A site that mixes hydrophobic side chains, charged groups and exposed backbone poses a double problem: a binder must cover the greasy parts while giving partners to the polar atoms it buries. The site considered here, spread over loops, helices and a short strand of an excisionase from Streptomyces, was of that kind, and the binder was a nanobody. Every structure and every conclusion about binding below came from computational prediction rather than measurement.

The target sequence: MAVPIPESLAVPSVLVSIDEAHGLLRGTPYEPSKSTIRRWIPRHGMFVRRIDGCDYVGMDELVTAHREETAARLRAAARKRERSKS

The starting nanobody: QVQLQESGGGLVQPGGSLRLSCAASGSTSSILIVGWYRQAPGKQREQVATILKTGRPVYADSVKGRFTISRDNAKNTVYLQMNSLKPEDTAVYYCNALFLNSDFPYTDSWGQGTQVTVSS

A model of the two together, with the target as the first chain:
């Protein structure tokens, strides 16, 4: 039947702390630890704001990084399966 | 997939109150963020209030102190309590849910909108 029409995501304009980012992503496939999320900051060029002793990132940056990291893991898993079929 | 249904709009006098409801159905456990947006004729859609899965609300400056977003997880419903309404709040209000799915980590769904009219 009909293919769903793609839409632009409505990602709210909000800063989230590393702790909150971790809580938002709990239970997802390839659930990241806090230290994994912190490694995304330099890897994806995320802008960090330090507010009252806590590091914050933009929700849009978090969503982008999470999408890219998940896609990379899925591609790596697919390549591993393909090699084992020989 | 998540389906959203808004309700609670209507006509109200300045200074009045309304409560909007956004009822979610489908894969509701995958929802990360629910937000209310509004669009007045001839204007761009703007963010009004958002509630994160963690429970933290975020508000536009124009509604802080007057609007409250809340959530009832047992009913899969998000509410927007709108107090001290002004003519400037007149708009169609839309609910949006940002959620995960297995093939595409992020997708959103929109409701069809509910009209709020604030007029003497």
């Amino acid at each position: 039947m009909a293919v769903p029409i793609p839409e632009s995501l409505a990602v709210p304009s909000v800063l989230v702390s590393i702790d909150e980012a971790h809580g938002l992503l709990r239970g997802t496939p390839y659930e990241p630890s806090k230290s994994t999320i912190r490694r995304w900051i330099p890897r994806h060029g995320m802008f960090v704001r330090r507010i009252d002793g806590c590091d914050y990132v933009g929700m849009d940056e978090l969503v982008t990084a999470h999408r890219e990291e998940t896609a990379a893991r899925l591609r790596a898993a697919a390549r591993k399966r393909e090699r084992s079929k020989s | 997939q998540v389906q959203l249904q808004e309700s609670g709009g209507g006509l109200v006098q300045p200074g009045g109150s309304l409560r909007l409801s956004c009822a979610a159905s489908g894969s509701t456990s995958s929802i990360l963020i629910v937000g209310w947006y509004r669009q007045a004729p001839g204007k761009q859609r703007e963010q009004v209030a958002t509630i994160l899965k963690t429970g933290r609300p975020v508000y536009a400056d124009s509604v802080k102190g007057r609007f409250t977003i809340s959530r009832d997880n047992a009913k899969n419903t998000v509410y927007l309590q709108m107090n001290s309404l002004k003519p400037e709040d007149t708009a169609v209000y839309y609910c949006n849910a940002l959620f995960l799915n297995s093939d595409f980590p992020y997708t959103d769904s929109w409701g069809q909108g509910t009209q709020v009219t604030v007029s003497s």

Residues are numbered sequentially along each chain rather than by an antibody scheme, and all edits were made in the nanobody. In the starting model, CDR1 touched the target's P12 and M59, CDR2 lay beside its strand and the helix bearing E20 and L24, and CDR3 reached from its L9 to H66 and R67. This design served as the current lead until a candidate bettered it.

Adding T107H and D108Y to CDR3 was predicted to weaken binding. D108 had rested against target L9 and hydrogen-bonded to the backbone of target A10; tyrosine touched A10 without that bond, and H107 found no lasting partner. Binder L98 and W110 also let go of this target loop, suggesting that its hold on the nanobody had loosened generally.

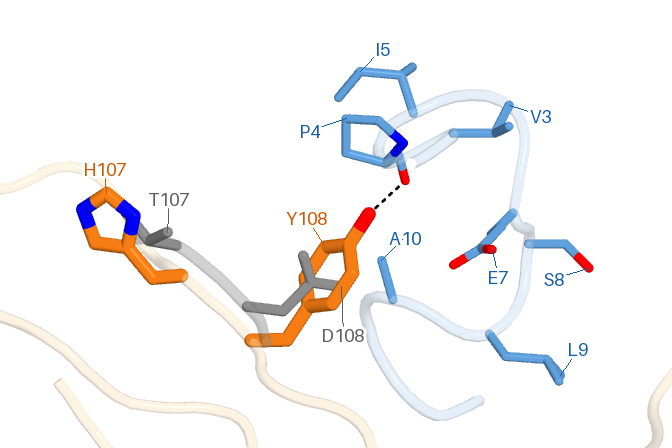
D108Y and T107H beside target S8, L9 and A10, with old side chains in gray, new ones in orange and target residues in blue. Only one of the repeated predictions is pictured each time, with dashes for its possible hydrogen bonds; a bond that most other predictions lack is treated as absent in the text.

The next candidate, I33M in CDR1 with N96W in CDR3, was computed to be about equivalent to the current lead. Methionine kept isoleucine's contacts with target P12 and M59, and tryptophan spread over target A10, V11 and P12. However, binder Q47 and D108 lost their hydrogen bonds to the target backbone, which may have cancelled the gain in buried surface. Neither edit was kept.

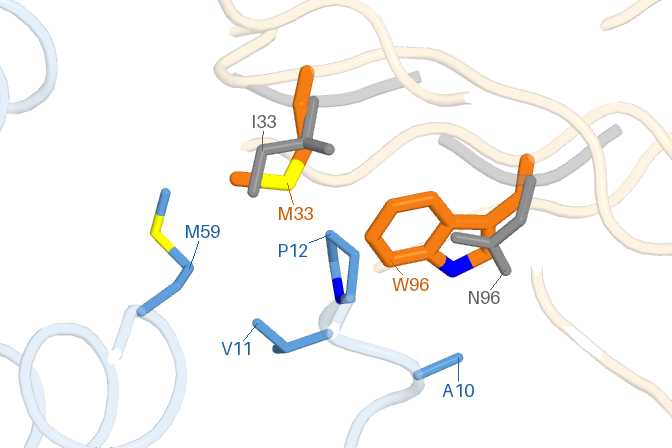
I33M and N96W near target A10, V11, P12 and M59.

Introducing K53E in CDR2 and L98W in CDR3 brought a steep decline in predicted binding. K53 had hydrogen-bonded to the backbone of target L24 and R26, which glutamate, lacking a donor in its side chain, could not reproduce. W98 traded target L9 for a broad patch from A10 to P12 plus M59 and V63, but the nanobody settled in a different position and its T54 lost target E20 and L24.

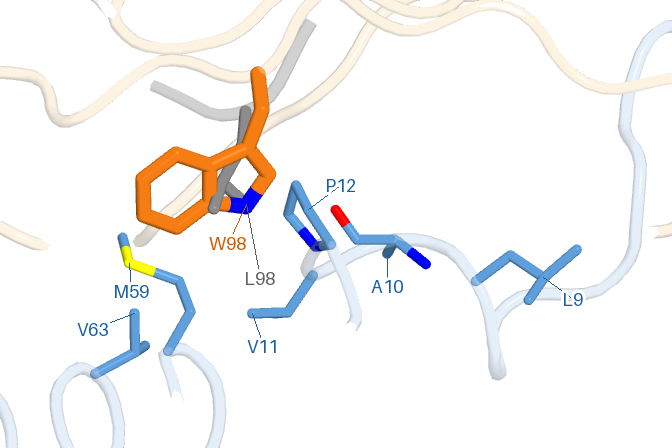
L98W among target L9, A10, V11, P12, M59 and V63.

Under I33Y and R56M, predicted affinity fell sharply. No reliable binding arrangement emerged, so the new contacts were unknown. In CDR2, R56 had formed a salt bridge with target E20 and a hydrogen bond to the backbone of target L15, neither of which methionine could replace. Tyrosine may also have crowded the space by target P12 and M59.

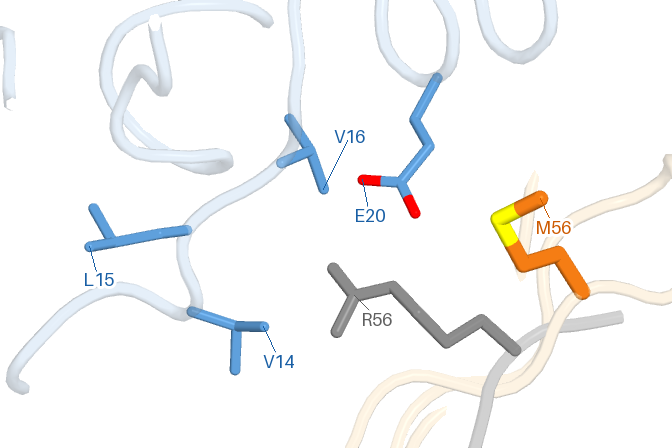
R56M with target V14, L15, V16 and E20.

Against the current lead, L52K, L100H, Y106W and D108F were predicted to leave a much poorer binder. The model again could not place the nanobody with confidence. The set put a charge into CDR2 and changed the CDR3 residues facing target T28, H66 and A10 all at once, so no single edit could be blamed.

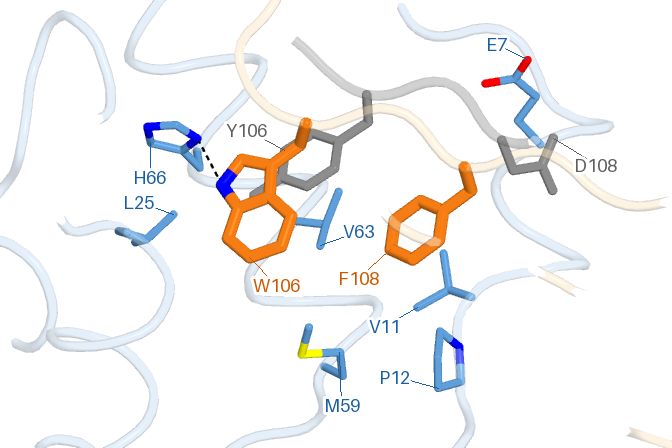
Y106W and D108F with target V11, P12, L25, M59, V63 and H66.

Between a candidate bearing R56S, L100H, T107L and D108Y and the current lead, the predicted advantage lay heavily with the lead. Serine was too short to do more than graze target E20, and Y108 lay against target A10 and V11 without aspartate's backbone bond. H100 still met target T28, while L107 engaged nothing consistently. The nanobody moved on the target, perhaps because polar anchors had gone from both CDR2 and CDR3.

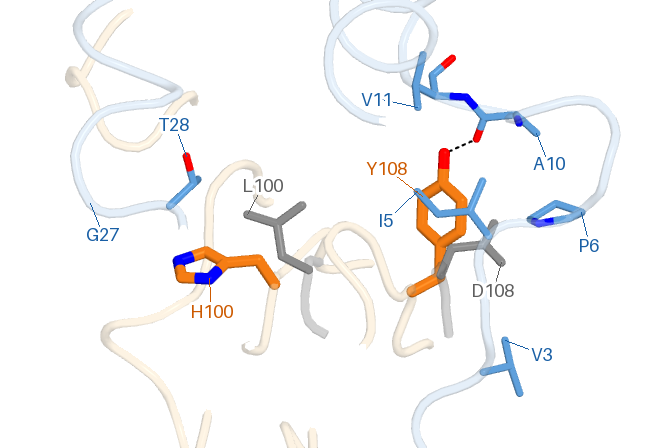
D108Y and L100H with target A10, V11, G27 and T28.

Adding L52E and V58S to CDR2 was expected to make binding far weaker. L52 had leaned against target E20, and V58 against target V14. The candidate yielded no trustworthy complex, but an acid beside E20 would plausibly be repelled, and serine would cover a valine poorly.

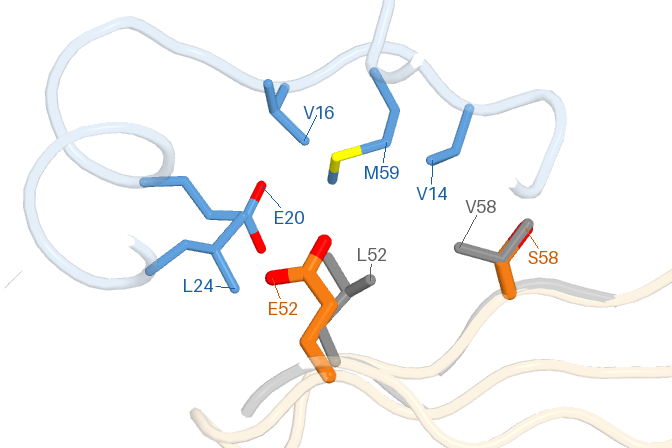
L52E and V58S laid onto the earlier design's pose, with target V14, V16, E20, L24 and M59.

With L32E in CDR1 and T54L in CDR2, the candidate was computed to be worse than the current lead. T54 had nestled against target E20 and L24 while hydrogen-bonding to E20. Leucine, with no hydroxyl, held neither residue, and E32 gave up a faint contact with target L24. A small hydrogen-bond donor seemed to suit position 54, although the edits were not separated.

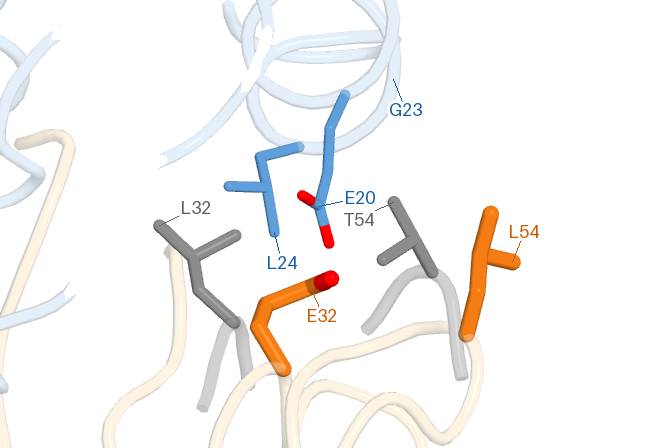
T54L and L32E near target E20, G23 and L24.

Introducing L32I and the CDR3 edit N101T produced an improvement in predicted binding. Where L32 had only brushed target L24, isoleucine lightly touched target L24, L25, T28 and M59, and T101 came within reach of target P29 and Y30. Binder L100 gained target L25, and the backbone of binder S102 bonded to target Y30. These small adjustments apparently outweighed a looser fit of R56 against target E20, and the candidate became the current lead.

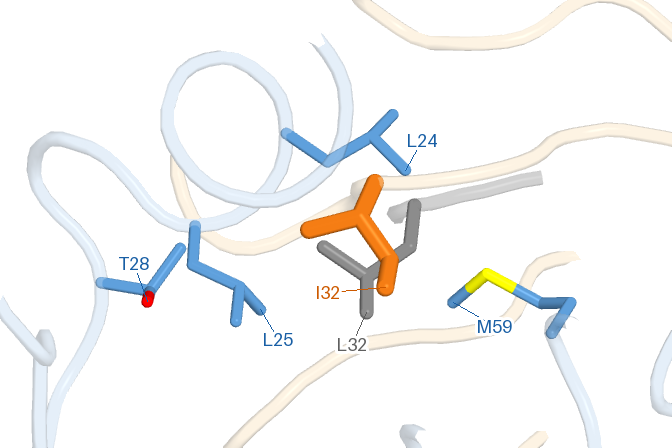
L32I beside target L24, L25, T28 and M59.

Under T50D in CDR2 and P105E in CDR3, predicted affinity held roughly steady. Aspartate sat against target P12 as threonine had, whereas glutamate abandoned proline's contacts with target R67 and T70 and formed no stable salt bridge. Gains elsewhere, including binder F104 against target P29, were offset by lost hydrogen bonds to target S13 and Y30. The current lead stayed.

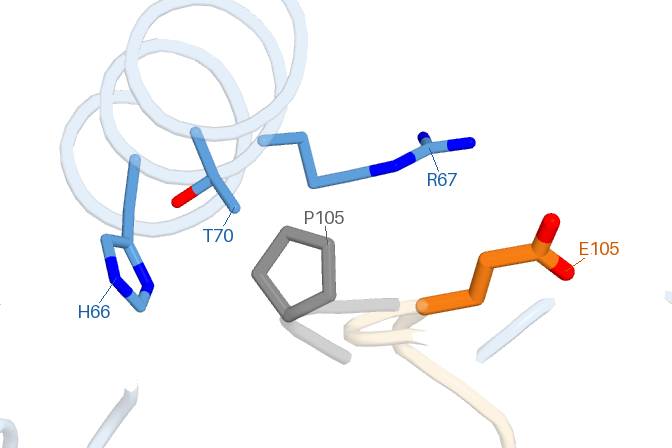
P105E near target H66, R67 and T70.

Against the current lead, T50L, L52I, S102V and Y106S were predicted to give a far poorer binder. The ring of Y106 had covered target V63, H66 and R67; serine preserved only the hydrogen bond to H66, suggesting that the ring's surface mattered. L50, I52 and V102 met target P12, L24 and P29 respectively, but the bonds from binder position 102 to target Y30 and from K53 to target R26 disappeared.

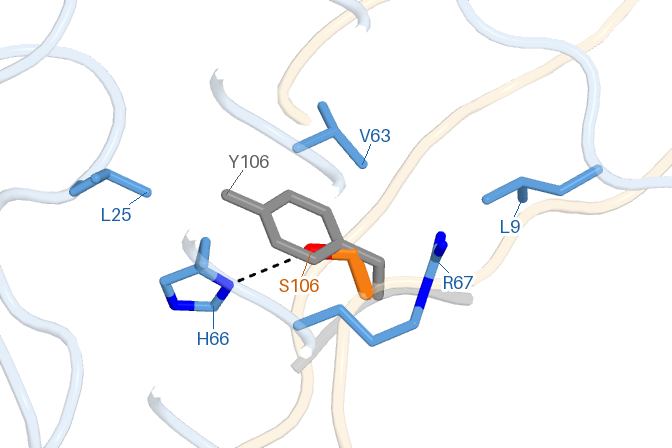
Y106S with target L9, L25, V63, H66 and R67.

When F104G and Y106W, both in CDR3, were set against the current lead, the predicted advantage went to the candidate. Tryptophan retained tyrosine's contacts and its hydrogen bond to target H66, and extended to target L9, L25 and M59. Glycine surrendered a contact with target V3, and the bond to target Y30 also went. The larger ring probably filled this hydrophobic hollow better, perhaps helped by glycine's flexibility, though Y106W had appeared in an earlier losing set and was never tested alone. Both edits were carried forward.

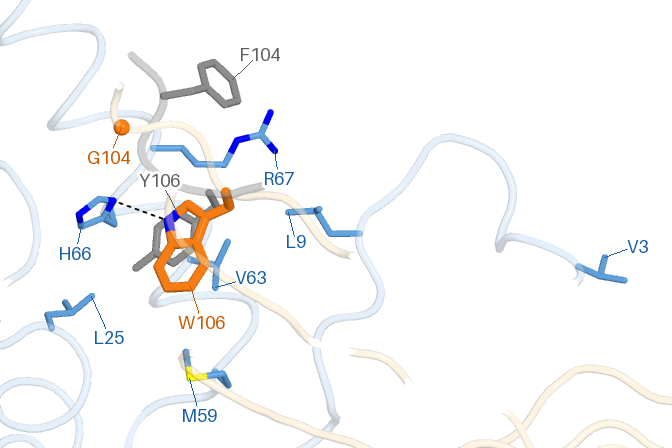
Y106W and F104G with target V3, L9, L25, M59, V63, H66 and R67.

Adding K53N, R56K, L100K and T101I was predicted to weaken binding greatly. K56 kept the salt bridge to target E20 but not the bond to the backbone of target L15, and N53 touched target L24 without lysine's backbone bonds. K100 moved from target T28 toward P29, I101 lost its light contact, and binder T54 released target E20. Preserving the charge at position 56 was not enough to rescue this combination.

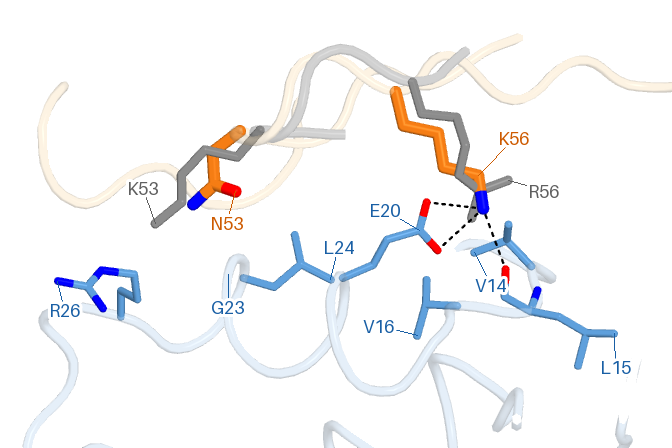
R56K and K53N with target L15, E20, L24 and R26.

The candidate carrying I33A, V58Y, W106G and D108E was computed to be far worse than the current lead. Glycine emptied the hollow that tryptophan had filled and lost the bond to target H66, the likeliest cause. E108 and Y58 reproduced their predecessors' contacts, while A33 only skimmed target P12 and M59.

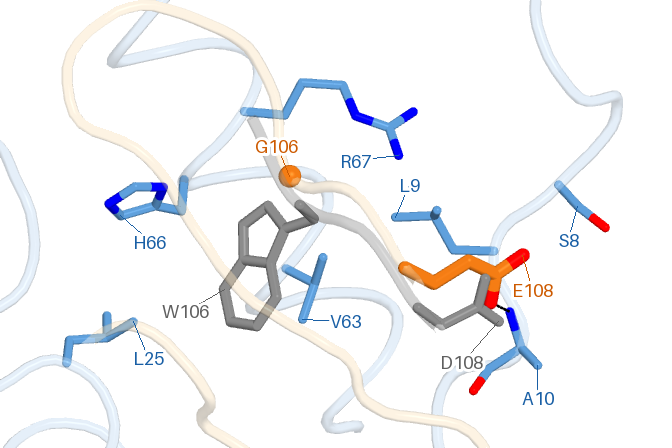
W106G and D108E with target L9, A10, L25, V63, H66 and R67.

Introducing L52W and K53L led to a large decline in predicted binding. Tryptophan pressed more firmly on target V14, V16 and L24, but L53 made no lasting contact, and its neighbor T54 came away from the target. Every replacement of K53 had now coincided with loss of the bond from T54 to target E20, suggesting that the lysine held this part of CDR2 in place.

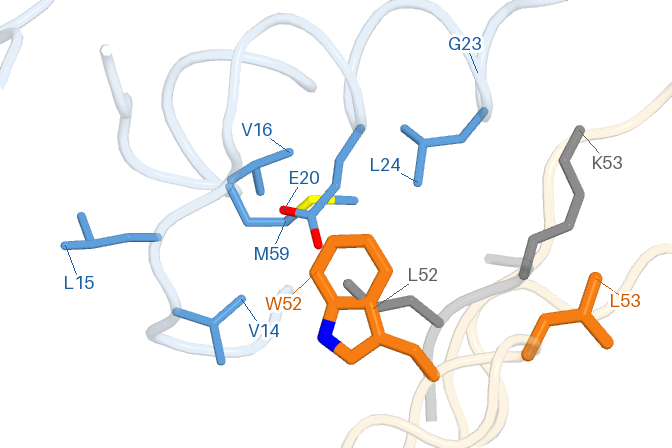
L52W and K53L with target V14, V16, E20, G23 and L24.

Under D103S and T107E, predicted affinity was essentially unchanged. Serine made only glancing contact with target Y30, T70 and L74, and glutamate brushed target L9 as threonine had. Both CDR3 positions appeared peripheral, and the candidate was set aside.

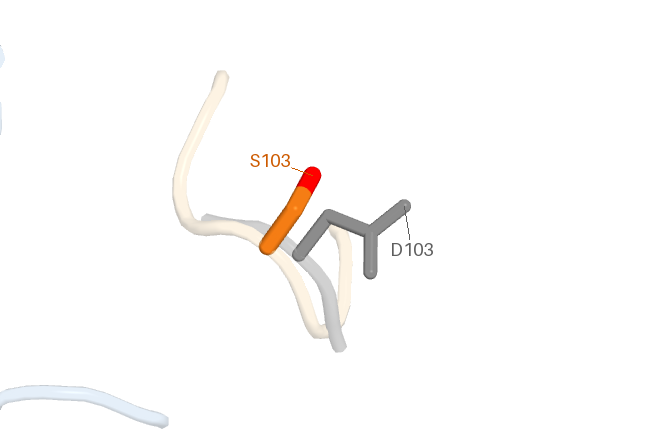
D103S, with no target residue near enough to be drawn.

Against the current lead, I33A, T50N, L100I and T107E were predicted to make a better binder. A33 and N50 both met target P12, I100 kept target T28 but left H66, and E107 remained marginal. Binder L52 gained target P12, possibly using room freed by alanine, and framework Y37 reached target A10. The contacts did not clearly explain the improvement, but all four edits passed into the current lead.

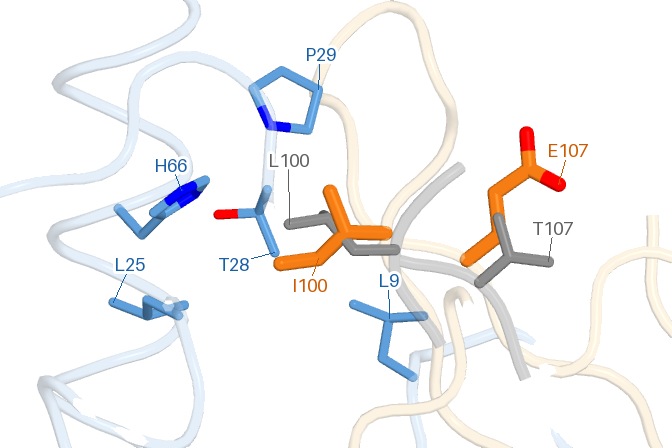
L100I and T107E with target L9, L25, T28, P29 and H66.

In the comparison of L98G, I100L, S102A and D108Q with the current lead, the predicted advantage stayed with the lead. Glycine removed leucine's cover of target L9 and V11, and binder W106 lost target L25 and its bond to H66, hinting that L98 helped seat the ring. Q108 added a bond to the backbone of target S8 and L100 regained target H66, apparently without compensating; A102 changed little.

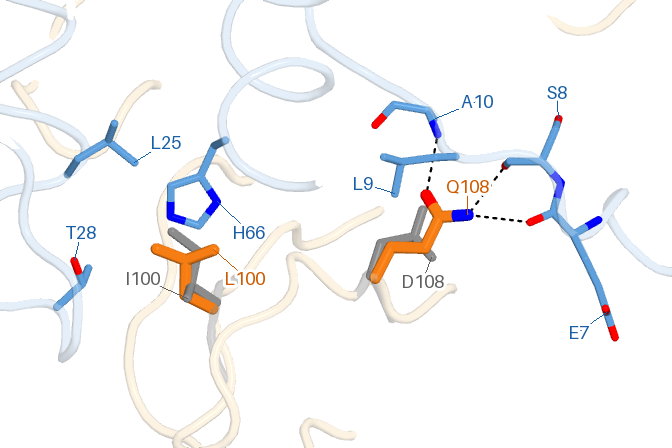
D108Q and I100L with target S8, L9, A10, T28 and H66.

Adding A33F, N50S, I100T and S102T was expected to make binding much weaker. Phenylalanine reached target V11, P12 and M59, but binder L52 lost target P12, L98 lost target V11, and D108 lost its bond to target A10. The other new side chains kept their predecessors' partners, so the bulky ring may have displaced its neighbors.

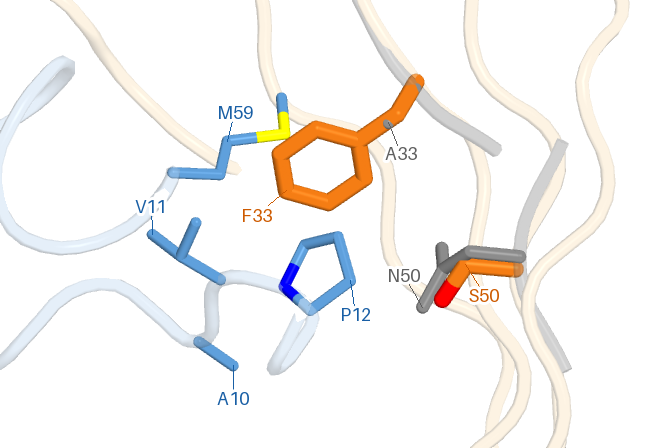
A33F and N50S with target A10, V11, P12 and M59.

The best design overall therefore carried L32I, I33A, T50N, L100I, N101T, F104G, Y106W and T107E. Its modelled interface was confident, and it was predicted to bind far better than the starting nanobody.

Its sequence: QVQLQESGGGLVQPGGSLRLSCAASGSTSSIIAVGWYRQAPGKQREQVANILKTGRPVYADSVKGRFTISRDNAKNTVYLQMNSLKPEDTAVYYCNALFITSDGPWEDSWGQGTQVTVSS

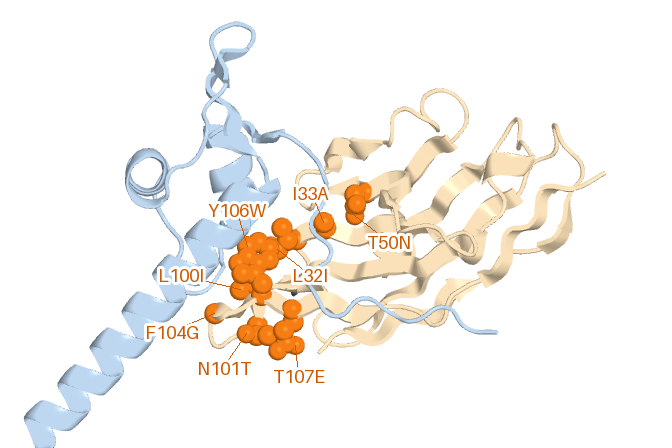
The final complex, with the target in pale blue, the binder in pale orange and side chains differing from the start as orange spheres.

Although edits always came in groups, the predictions consistently favored a polar grip from CDR2: K53 bonding to the backbone of target L24 and R26, T54 donating to target E20, and R56 joining E20 to the backbone of target L15. In CDR3 they favored a large aromatic donor at 106, with tryptophan in the best design, covering target L9, L25, V63, H66 and R67. They also favored leucine at 98 against target L9 and V11, and aspartate at 108 bonding to the backbone of target A10.

Around these anchors, the models favored moderate aliphatic side chains at binder positions 32, 52, 58 and 100, and a small residue at 33 beside target P12, with more latitude at 50, 103 and 107. They disfavored sets that shrank 106, placed aromatic rings at 33 or 108, or put a charge at 52. Above all, added hydrophobic contact brought no predicted gain when it came at the cost of the hydrogen bonds from K53, T54, R56 or D108.